# Designing a nanobody against *Lotus japonicus* glutathione gamma-glutamylcysteinyltransferase 3

Our target is the Peptidase C83 domain of glutathione gamma-glutamylcysteinyltransferase 3 from *Lotus japonicus*.

Target sequence: MASAGLYRRVLPSPPAIDFASPEGKKIFVEALGQGTMEGFFKLVSYYQTQSEPAYCGLATLTVVLNALSIDPGRKWKGPWRWFDDSMLDCCEPLEKIKVQGITFGKVACLARCNGAHVEAFRSNESTVSDFRDRVISCCSSEDRHLIVSYHRSGLKQTGEGHFSPIGGYHAERDMVLILDVTRYKYPPHWVPLTLLWDAMNTIDRATGLQRGYMIISKLKR

Starting nanobody, numbered sequentially along the chain: QVQLQESGGGLVQPGGSLRLSCAASGFTFSDYPMSWVRQAPGEGREWVSSIIASGSRTYYADSVKGRFTIARDNVKNTLYLLMDSLKSDDTAVYYCARGLGIKTTERLSYWGQGTQVTVSS

The predicted pose of the binder on its target:
């Protein structure tokens, strides 16, 4: 038998619900009708697979910056100006990130130096109630997107620290849509908001600081 | 510190109208969904209406659809509930709270002190 995760994208369920499952589709239709999927369309339009195993933070930020139509100020390829996760190098050398991954504070740094407005909240600076209301606010808008930093074990997933954009919210179930940029490992999935909060409310050993979430938007002039 | 203060309640005859207001302070009002909840004498709390942060989507309990209108003014940091065609069973204390409360009050926070609405013939 092939080992889990090589060719089959085995999602632990519960606690997650596969976005493409019959139940995941029902949750999507309900959330869309409630107006808490408004950010999904821009995010999914720029949704991409991280180019390196350690680039989840870079890929997550890339999706959000492109969904906000922020101009990187330089060419990607041909005449196009577009964020690619290998272009996010203004806060730490990419060769270090490729080996070690990236921390919550450095993702916020990258967002700011690439021209975004950032509101960053470590889990000890917030409550689950504040997180829920901010998720709802972001998921009801196209103008602000929320990134979570969490430990995968809180979701029964393999791996350690991870970043994902939040693609939607379902009110009756209190569930959030994770647009996991490690697309070869896990599909997009719904998880309970409170479980994701518990996975964020953890210490990152690389910094000794709590994980958290951040809200990214365009700078207003 | 988050504060919510309701006003505009009173005594009204059946078929009458009232406008409730909720003044918000201590947080960025325009970033958060808001809800109205009511509690009749001897009853549990009943979700009435919710509105998302932008005001572009509104939600109503079946018992009030077509009669009540929720609105918000993000410049004045004020939530409103316009109540028309009031019935005696609308008599309750009305609270505003932060959060999206569709069919539940369990996930709402920072409740105001309430304003009494009495509908009597």
């Amino acid at each position: 038998m092939a080992s889990a995760g090589l060719y089959r994208r085995v999602l632990p369920s519960p606690p997650a619900i596969d976005f493409a499952s019959p139940e995941g589709k029902k949750i999507f239709v309900e959330a869309l009708g409630q107006g808490t999927m408004e950010g999904f369309f821009k995010l999914v339009s720029y949704y991409q697979t991280q180019s390196e195993p350690a680039y989840c933070g870079l890929a997550t930020l890339t999706v959000v910056l492109n969904a906000l139509s922020i101009d990187p100020g330089r060419k990607w390829k041909g005449p196009w100006r577009w964020f690619d996760d290998s272009m996010l190098d203004c806060c730490e050398p990419l060769e270090k990130i490729k080996v070690q991954g990236i921390t919550f504070g450095k993702v916020a740094c990258l967002a700011r130096c690439n021209g975004a407005h950032v509101e960053a909240f470590r889990s000890n600076e917030s409550t689950v109630s504040d997180f829920r209301d901010r998720v709802i606010s972001c998921c009801s808008s196209e103008d602000r997107h929320l990134i979570v930093s969490y430990h995968r074990s809180g979701l029964k997933q393999t791996g350690e620290g991870h970043f994902s954009p939040i693609g939607g919210y379902h009110a009756e179930r209190d569930m959030v849509l994770i647009l996991d940029v490690t697309r070869y490992k896990y599909p997009p999935h719904w998880v309970p908001l409170t479980l994701l909060w518990d996975a964020m409310n953890t210490i990152d050993r690389a910094t000794g600081l709590q994980r958290g979430y951040m809200i990214i938007s365009k700078l207003k002039r | 510190q988050v504060q919510l203060q309701e006003s505009g309640g009173g005594l009204v005859q059946p078929g009458g109208s009232l406008r409730l207001s909720c003044a918000a302070s201590g947080f960025t009002f325009s970033d958060y969904p808001m809800s109205w909840v009511r509690q009749a004498p001897g009853e549990g709390r009943e979700w009435v209406s919710s509105i998302i942060a932008s005001g572009s989507r509104t939600y109503y309990a079946d018992s009030v659809k077509g009669r009540f209108t929720i609105a918000r003014d993000n410049v004045k940091n004020t939530l409103y509930l316009l109540m028309d065609s009031l019935k005696s069973d609308d008599t309750a204390v009305y609270y505003c709270a932060r959060g999206l409360g569709i069919k539940t009050t369990e996930r709402l926070s920072y409740w105001g002190q309430g304003t009494q609405v009495t509908v009597s013939s």

Every structure and outcome we discuss comes from predicting the complex and evaluating its interface by computer, not from measurement.

## 1. D31N

We begin in CDR1 with D31N, which scores far above the starting design. The binder's Asp31 forms a salt bridge with the target's Arg144, but also lies near its negatively charged Glu119. Asn31 rests against Arg144 and keeps a backbone hydrogen bond to target Ser137, so relief from repulsion probably outweighs the lost bridge. This mutant becomes our baseline, the design we build on.

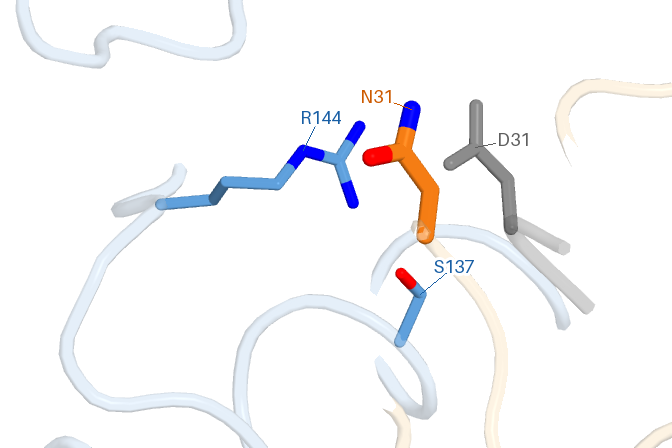
D31N, with the old side chain in gray, the new one in orange, and target Ser137 and Arg144 in blue. In every panel, a dashed line is a polar contact in that particular model; a bond that most other predictions lack is treated as absent in the text.

## 2. S109H

With S109H, in CDR3, computed binding goes down sharply. In the baseline, Ser109 hydrogen-bonds to target Asp133. The mutant cannot be placed reliably, so we can only suspect that histidine is too bulky to replace that small hydroxyl.

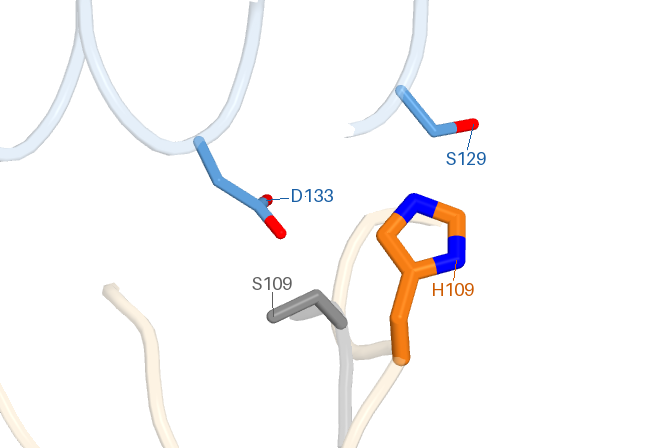
S109H beside target Ser129 and Asp133.

## 3. Y110K

Next door, Y110K is slightly favored by the calculation. Tyr110 only grazes target Asp133, and Lys110 finds no lasting partner. The benefit may be indirect, since binder Arg107 gains a hydrogen bond to the backbone of target Glu172. We keep the swap.

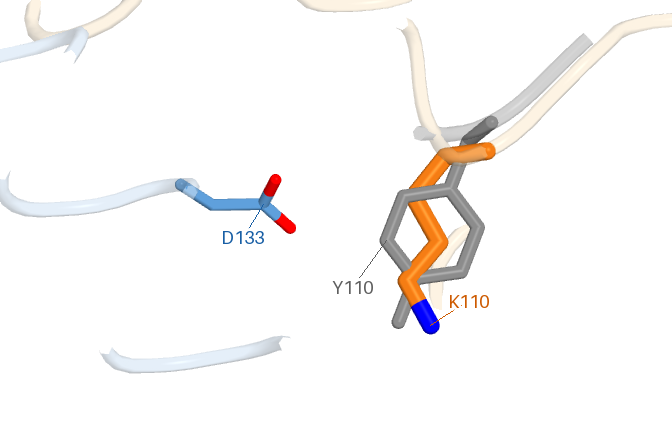
Y110K with target Asp133.

## 4. I52L

Moving to CDR2, I52L scores above the baseline and is carried forward. Ile52 hardly reaches target Ser140, whereas Leu52 lies against target Glu38. The two side chains are isomers, so the gain presumably comes from shape: leucine branches farther from the backbone.

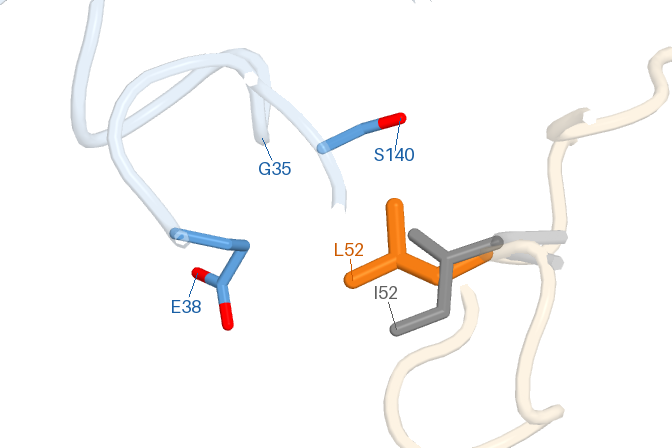
I52L among target Gly35, Glu38 and Ser140.

## 5. R57T

R57T leaves computed binding about level. In CDR2, Arg57 forms a salt bridge with target Glu38, while Thr57 has no consistent contact. Binder Tyr59 settles against target Gly35, which may compensate, or the bridge may simply be worth little. Arg57 stays.

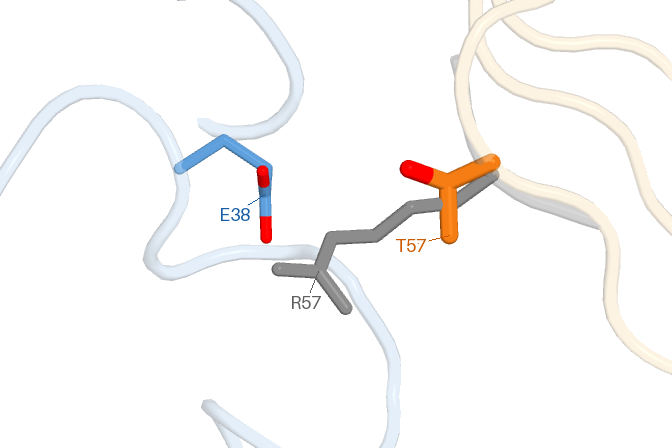
R57T with target Glu38.

## 6. R107E

The CDR3 charge reversal R107E is expected to hurt badly. Arg107 sits near the target's positive Arg132, but also leans on its Ala171 and Asp174 and hydrogen-bonds to the Ala171 backbone. Glutamate gives no trustworthy pose. It cannot donate that bond, and Asp174 may repel it.

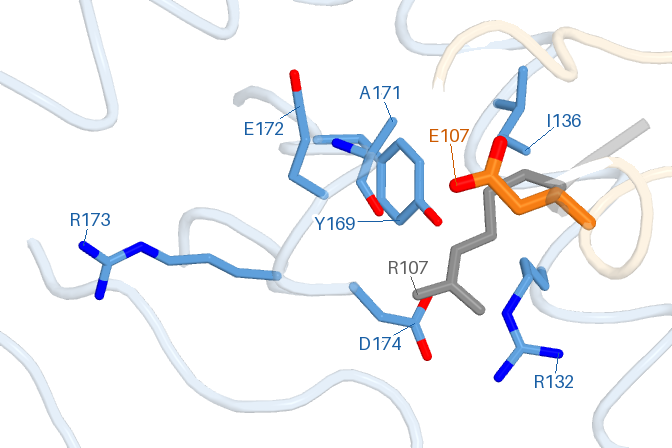
R107E amid target residues including Arg132, Ala171 and Asp174.

## 7. L52T

Back in CDR2, L52T scores far below the baseline. Threonine gives up leucine's packing against target Glu38 and merely brushes Ser140, while binder Lys103 loses touch with target Gln34 and Glu172. Like isoleucine, threonine branches close to the backbone, and it may lack the necessary reach.

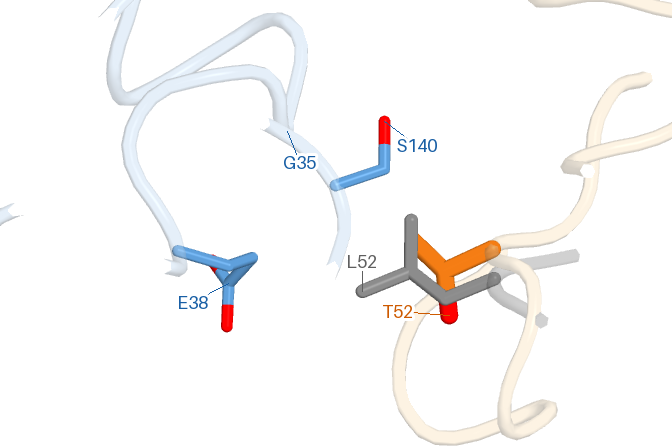
L52T with target Gly35, Glu38 and Ser140.

## 8. R107A

What about R107A? The calculation strongly disfavors it. Alanine removes the positive charge near target Arg132, but only skims that residue and its surroundings, abandoning arginine's hold on target Ala171 and Asp174. Those contacts appear to be worth more than the repulsion costs.

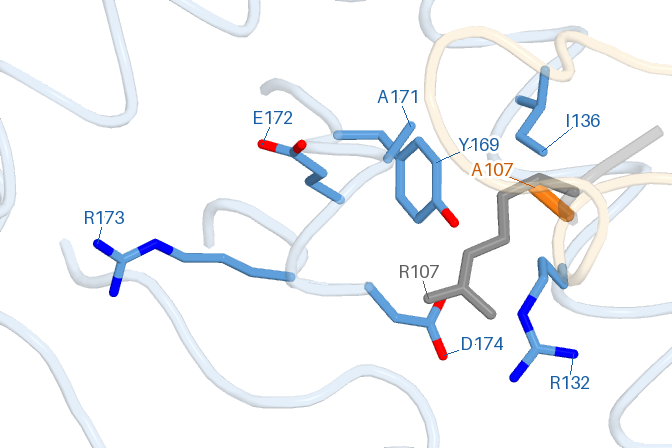
R107A with nearby target residues, including Arg132, Ile136 and Tyr169.

## 9. L52N

Computed binding falls steeply with L52N. Where leucine meets target Glu38, asparagine makes no stable contact, and binder Thr104 comes away from target Ala171 and Glu172. Asparagine branches much as leucine does, which suggests that nonpolar bulk matters here along with shape.

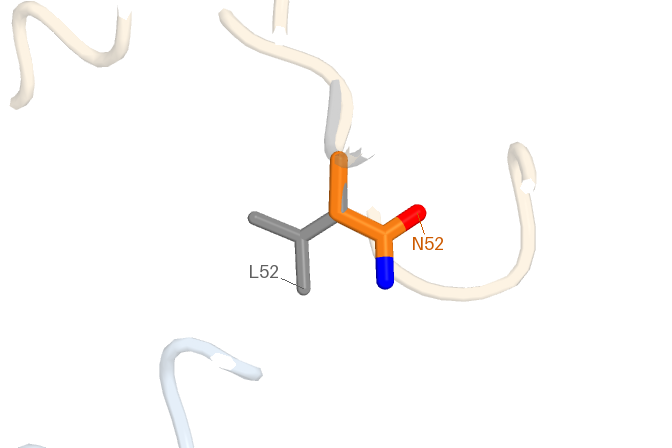
L52N, with the old binder laid onto the new pose and no target residue close enough to draw.

## 10. P33A

In CDR1, P33A is expected to hurt. Pro33 lightly touches target Ile136, Ser137 and Ser140, and alanine retains just the glancing contact with Ile136. The pose also shifts, taking binder Leu52 and Arg57 off target Glu38. Proline's rigid ring may help set how the nanobody sits.

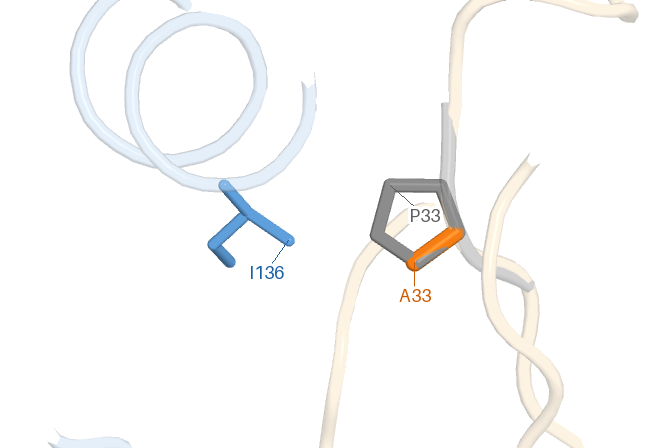
P33A near target Ile136, with the old binder superimposed on the new pose.

## 11. R107Y

The aromatic swap R107Y scores far below the baseline. Tyrosine lies against target Arg132 and Asp174, but lacks arginine's packing and backbone hydrogen bond at target Ala171. Bulk alone seems insufficient; this site probably suits a long, positively charged hydrogen-bond donor.

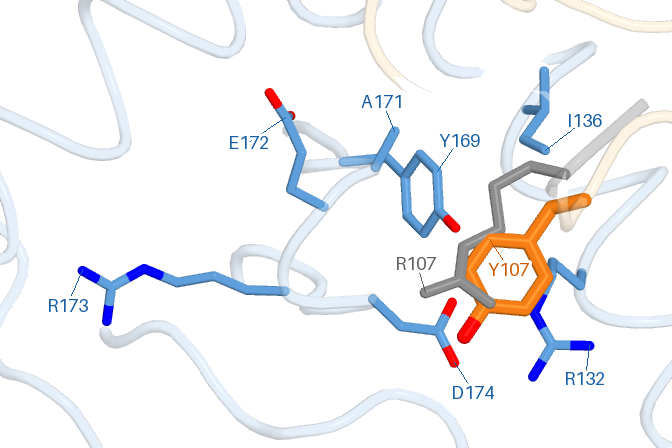
R107Y among target residues including Arg132, Ala171 and Asp174.

## 12. I102T

Elsewhere in CDR3, I102T is disfavored by the calculation. Ile102 nestles against target Gln34, which the smaller threonine scarcely reaches. Glutamine has a polar tip, but its methylene groups offer a surface that plausibly suits a larger hydrophobic partner.

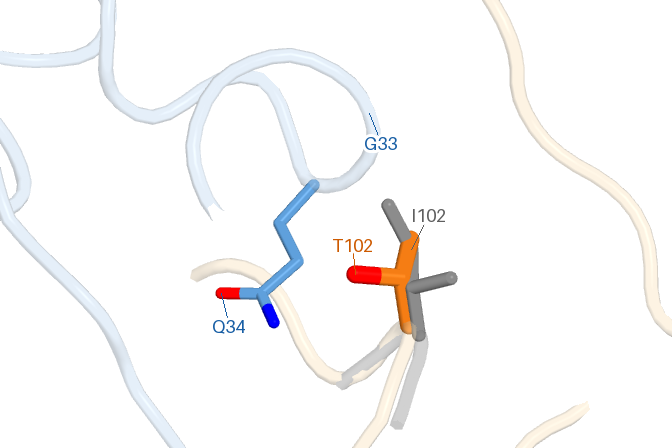
I102T beside target Gly33 and Gln34.

## 13. N31S

N31S scores about the same as the baseline. Serine keeps the backbone hydrogen bond to target Ser137 and trades packing against target Arg144 for a backbone hydrogen bond to it. Either small, neutral, polar residue seems acceptable, and we stay with Asn31.

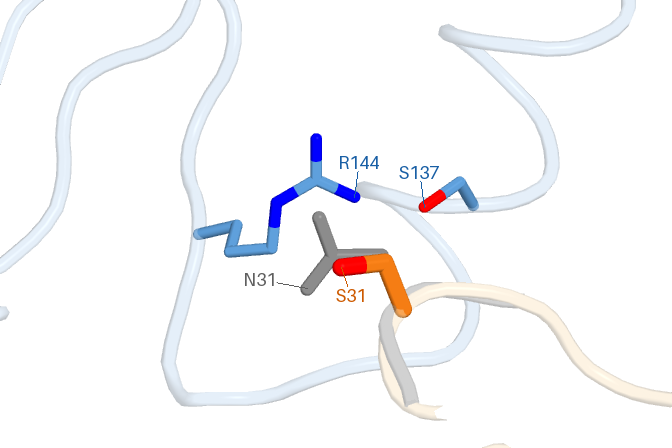
N31S with target Ser137 and Arg144.

## 14. N31D

Restoring the original residue with N31D sends computed binding down. Aspartate regains its salt bridge to target Arg144, but again puts negative charge near target Glu119, and binder Arg57 loses its bridge to target Glu38. As with our first mutant, a neutral residue looks like the better compromise between oppositely charged neighbors.

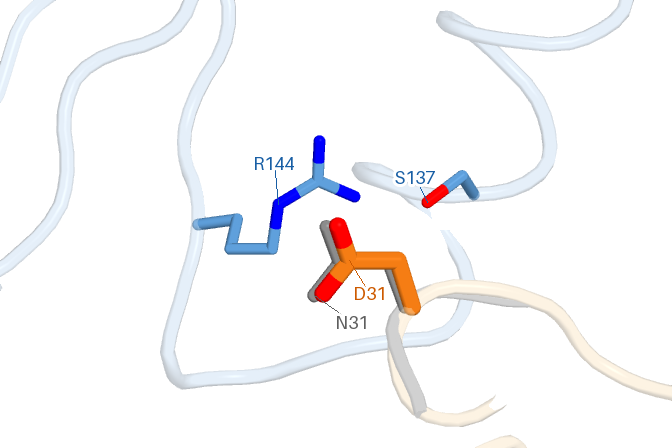
N31D beside target Ser137 and Arg144.

## 15. L100S

In CDR3, L100S is expected to hurt a great deal. Leu100 covers target Gly35, whereas serine hydrogen-bonds to the backbone of target Gln34. The bridge from binder Arg57 to target Glu38 also disappears. Glycine leaves its backbone exposed for close packing, and the new hydrogen bond apparently cannot replace that fit.

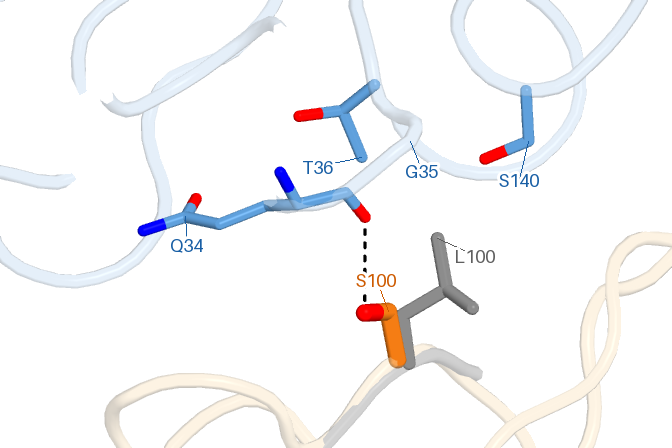
L100S with target Gln34, Gly35, Thr36 and Ser140.

## 16. P33N

The calculation heavily disfavors P33N. Proline's contacts with target Ile136, Ser137 and Ser140 are faint, and the mutant yields no dependable pose, so contacts don't explain the drop. A role for proline in shaping CDR1 would fit both this swap and the alanine one.

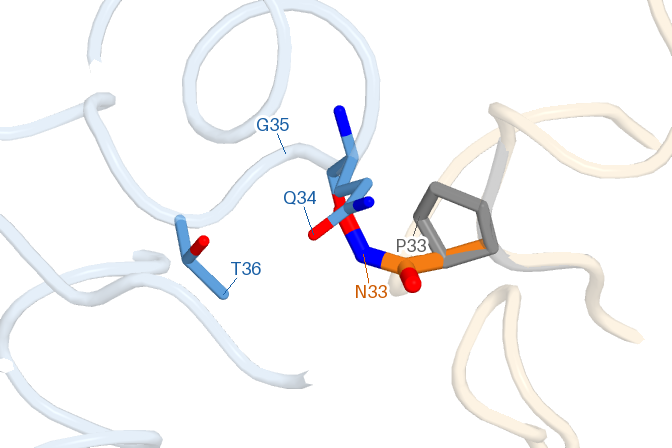
P33N near target Gln34, Gly35 and Thr36, with the old binder overlaid on the new pose.

## What this target wants from a binder

Our best design is D31N + I52L + Y110K, which scores far above the start and has a confidently predicted interface.

Final sequence: QVQLQESGGGLVQPGGSLRLSCAASGFTFSNYPMSWVRQAPGEGREWVSSILASGSRTYYADSVKGRFTIARDNVKNTLYLLMDSLKSDDTAVYYCARGLGIKTTERLSKWGQGTQVTVSS

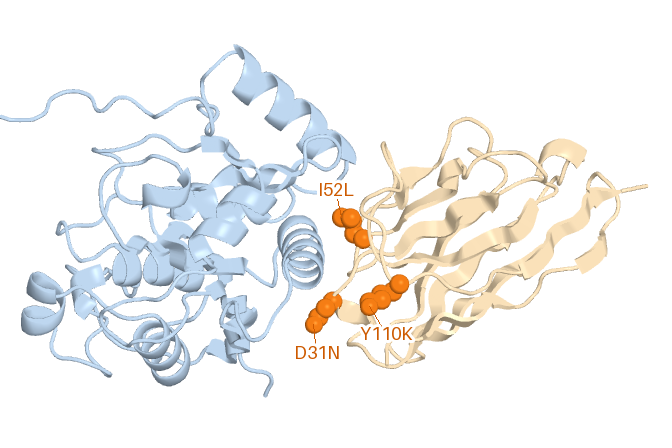
The whole final complex, with the target in pale blue, the binder in pale orange, and side chains that differ from the start as orange spheres.

So what do the predictions favor? Along the target's loop, they favor sizable aliphatic side chains: binder Leu52 on Glu38, Leu100 on Gly35, and Ile102 on the adjoining Gln34. At the target's Ala171 to Asp174 stretch, they strongly prefer binder Arg107 over every replacement tried. Binder Lys103 and Thr104 also touch that stretch, but are untested.

Facing the target helix that carries Asp133 and Ser137, the predictions favor a neutral polar residue at binder position 31, proline at 33 and the small serine at 109. Binder Tyr32 packs there and Arg98 forms a salt bridge with target Asp133, though neither is varied. Position 57 tolerates threonine, and lysine at 110 offers a slight computed advantage.

The changes to avoid, by these calculations, are negative charge at 31 or 107, histidine at 109, and smaller polar residues at 52, 100 or 102. And be wary of judging a residue by its contacts alone: here a salt bridge can go with little predicted cost, while a proline that hardly meets the target is costly to replace.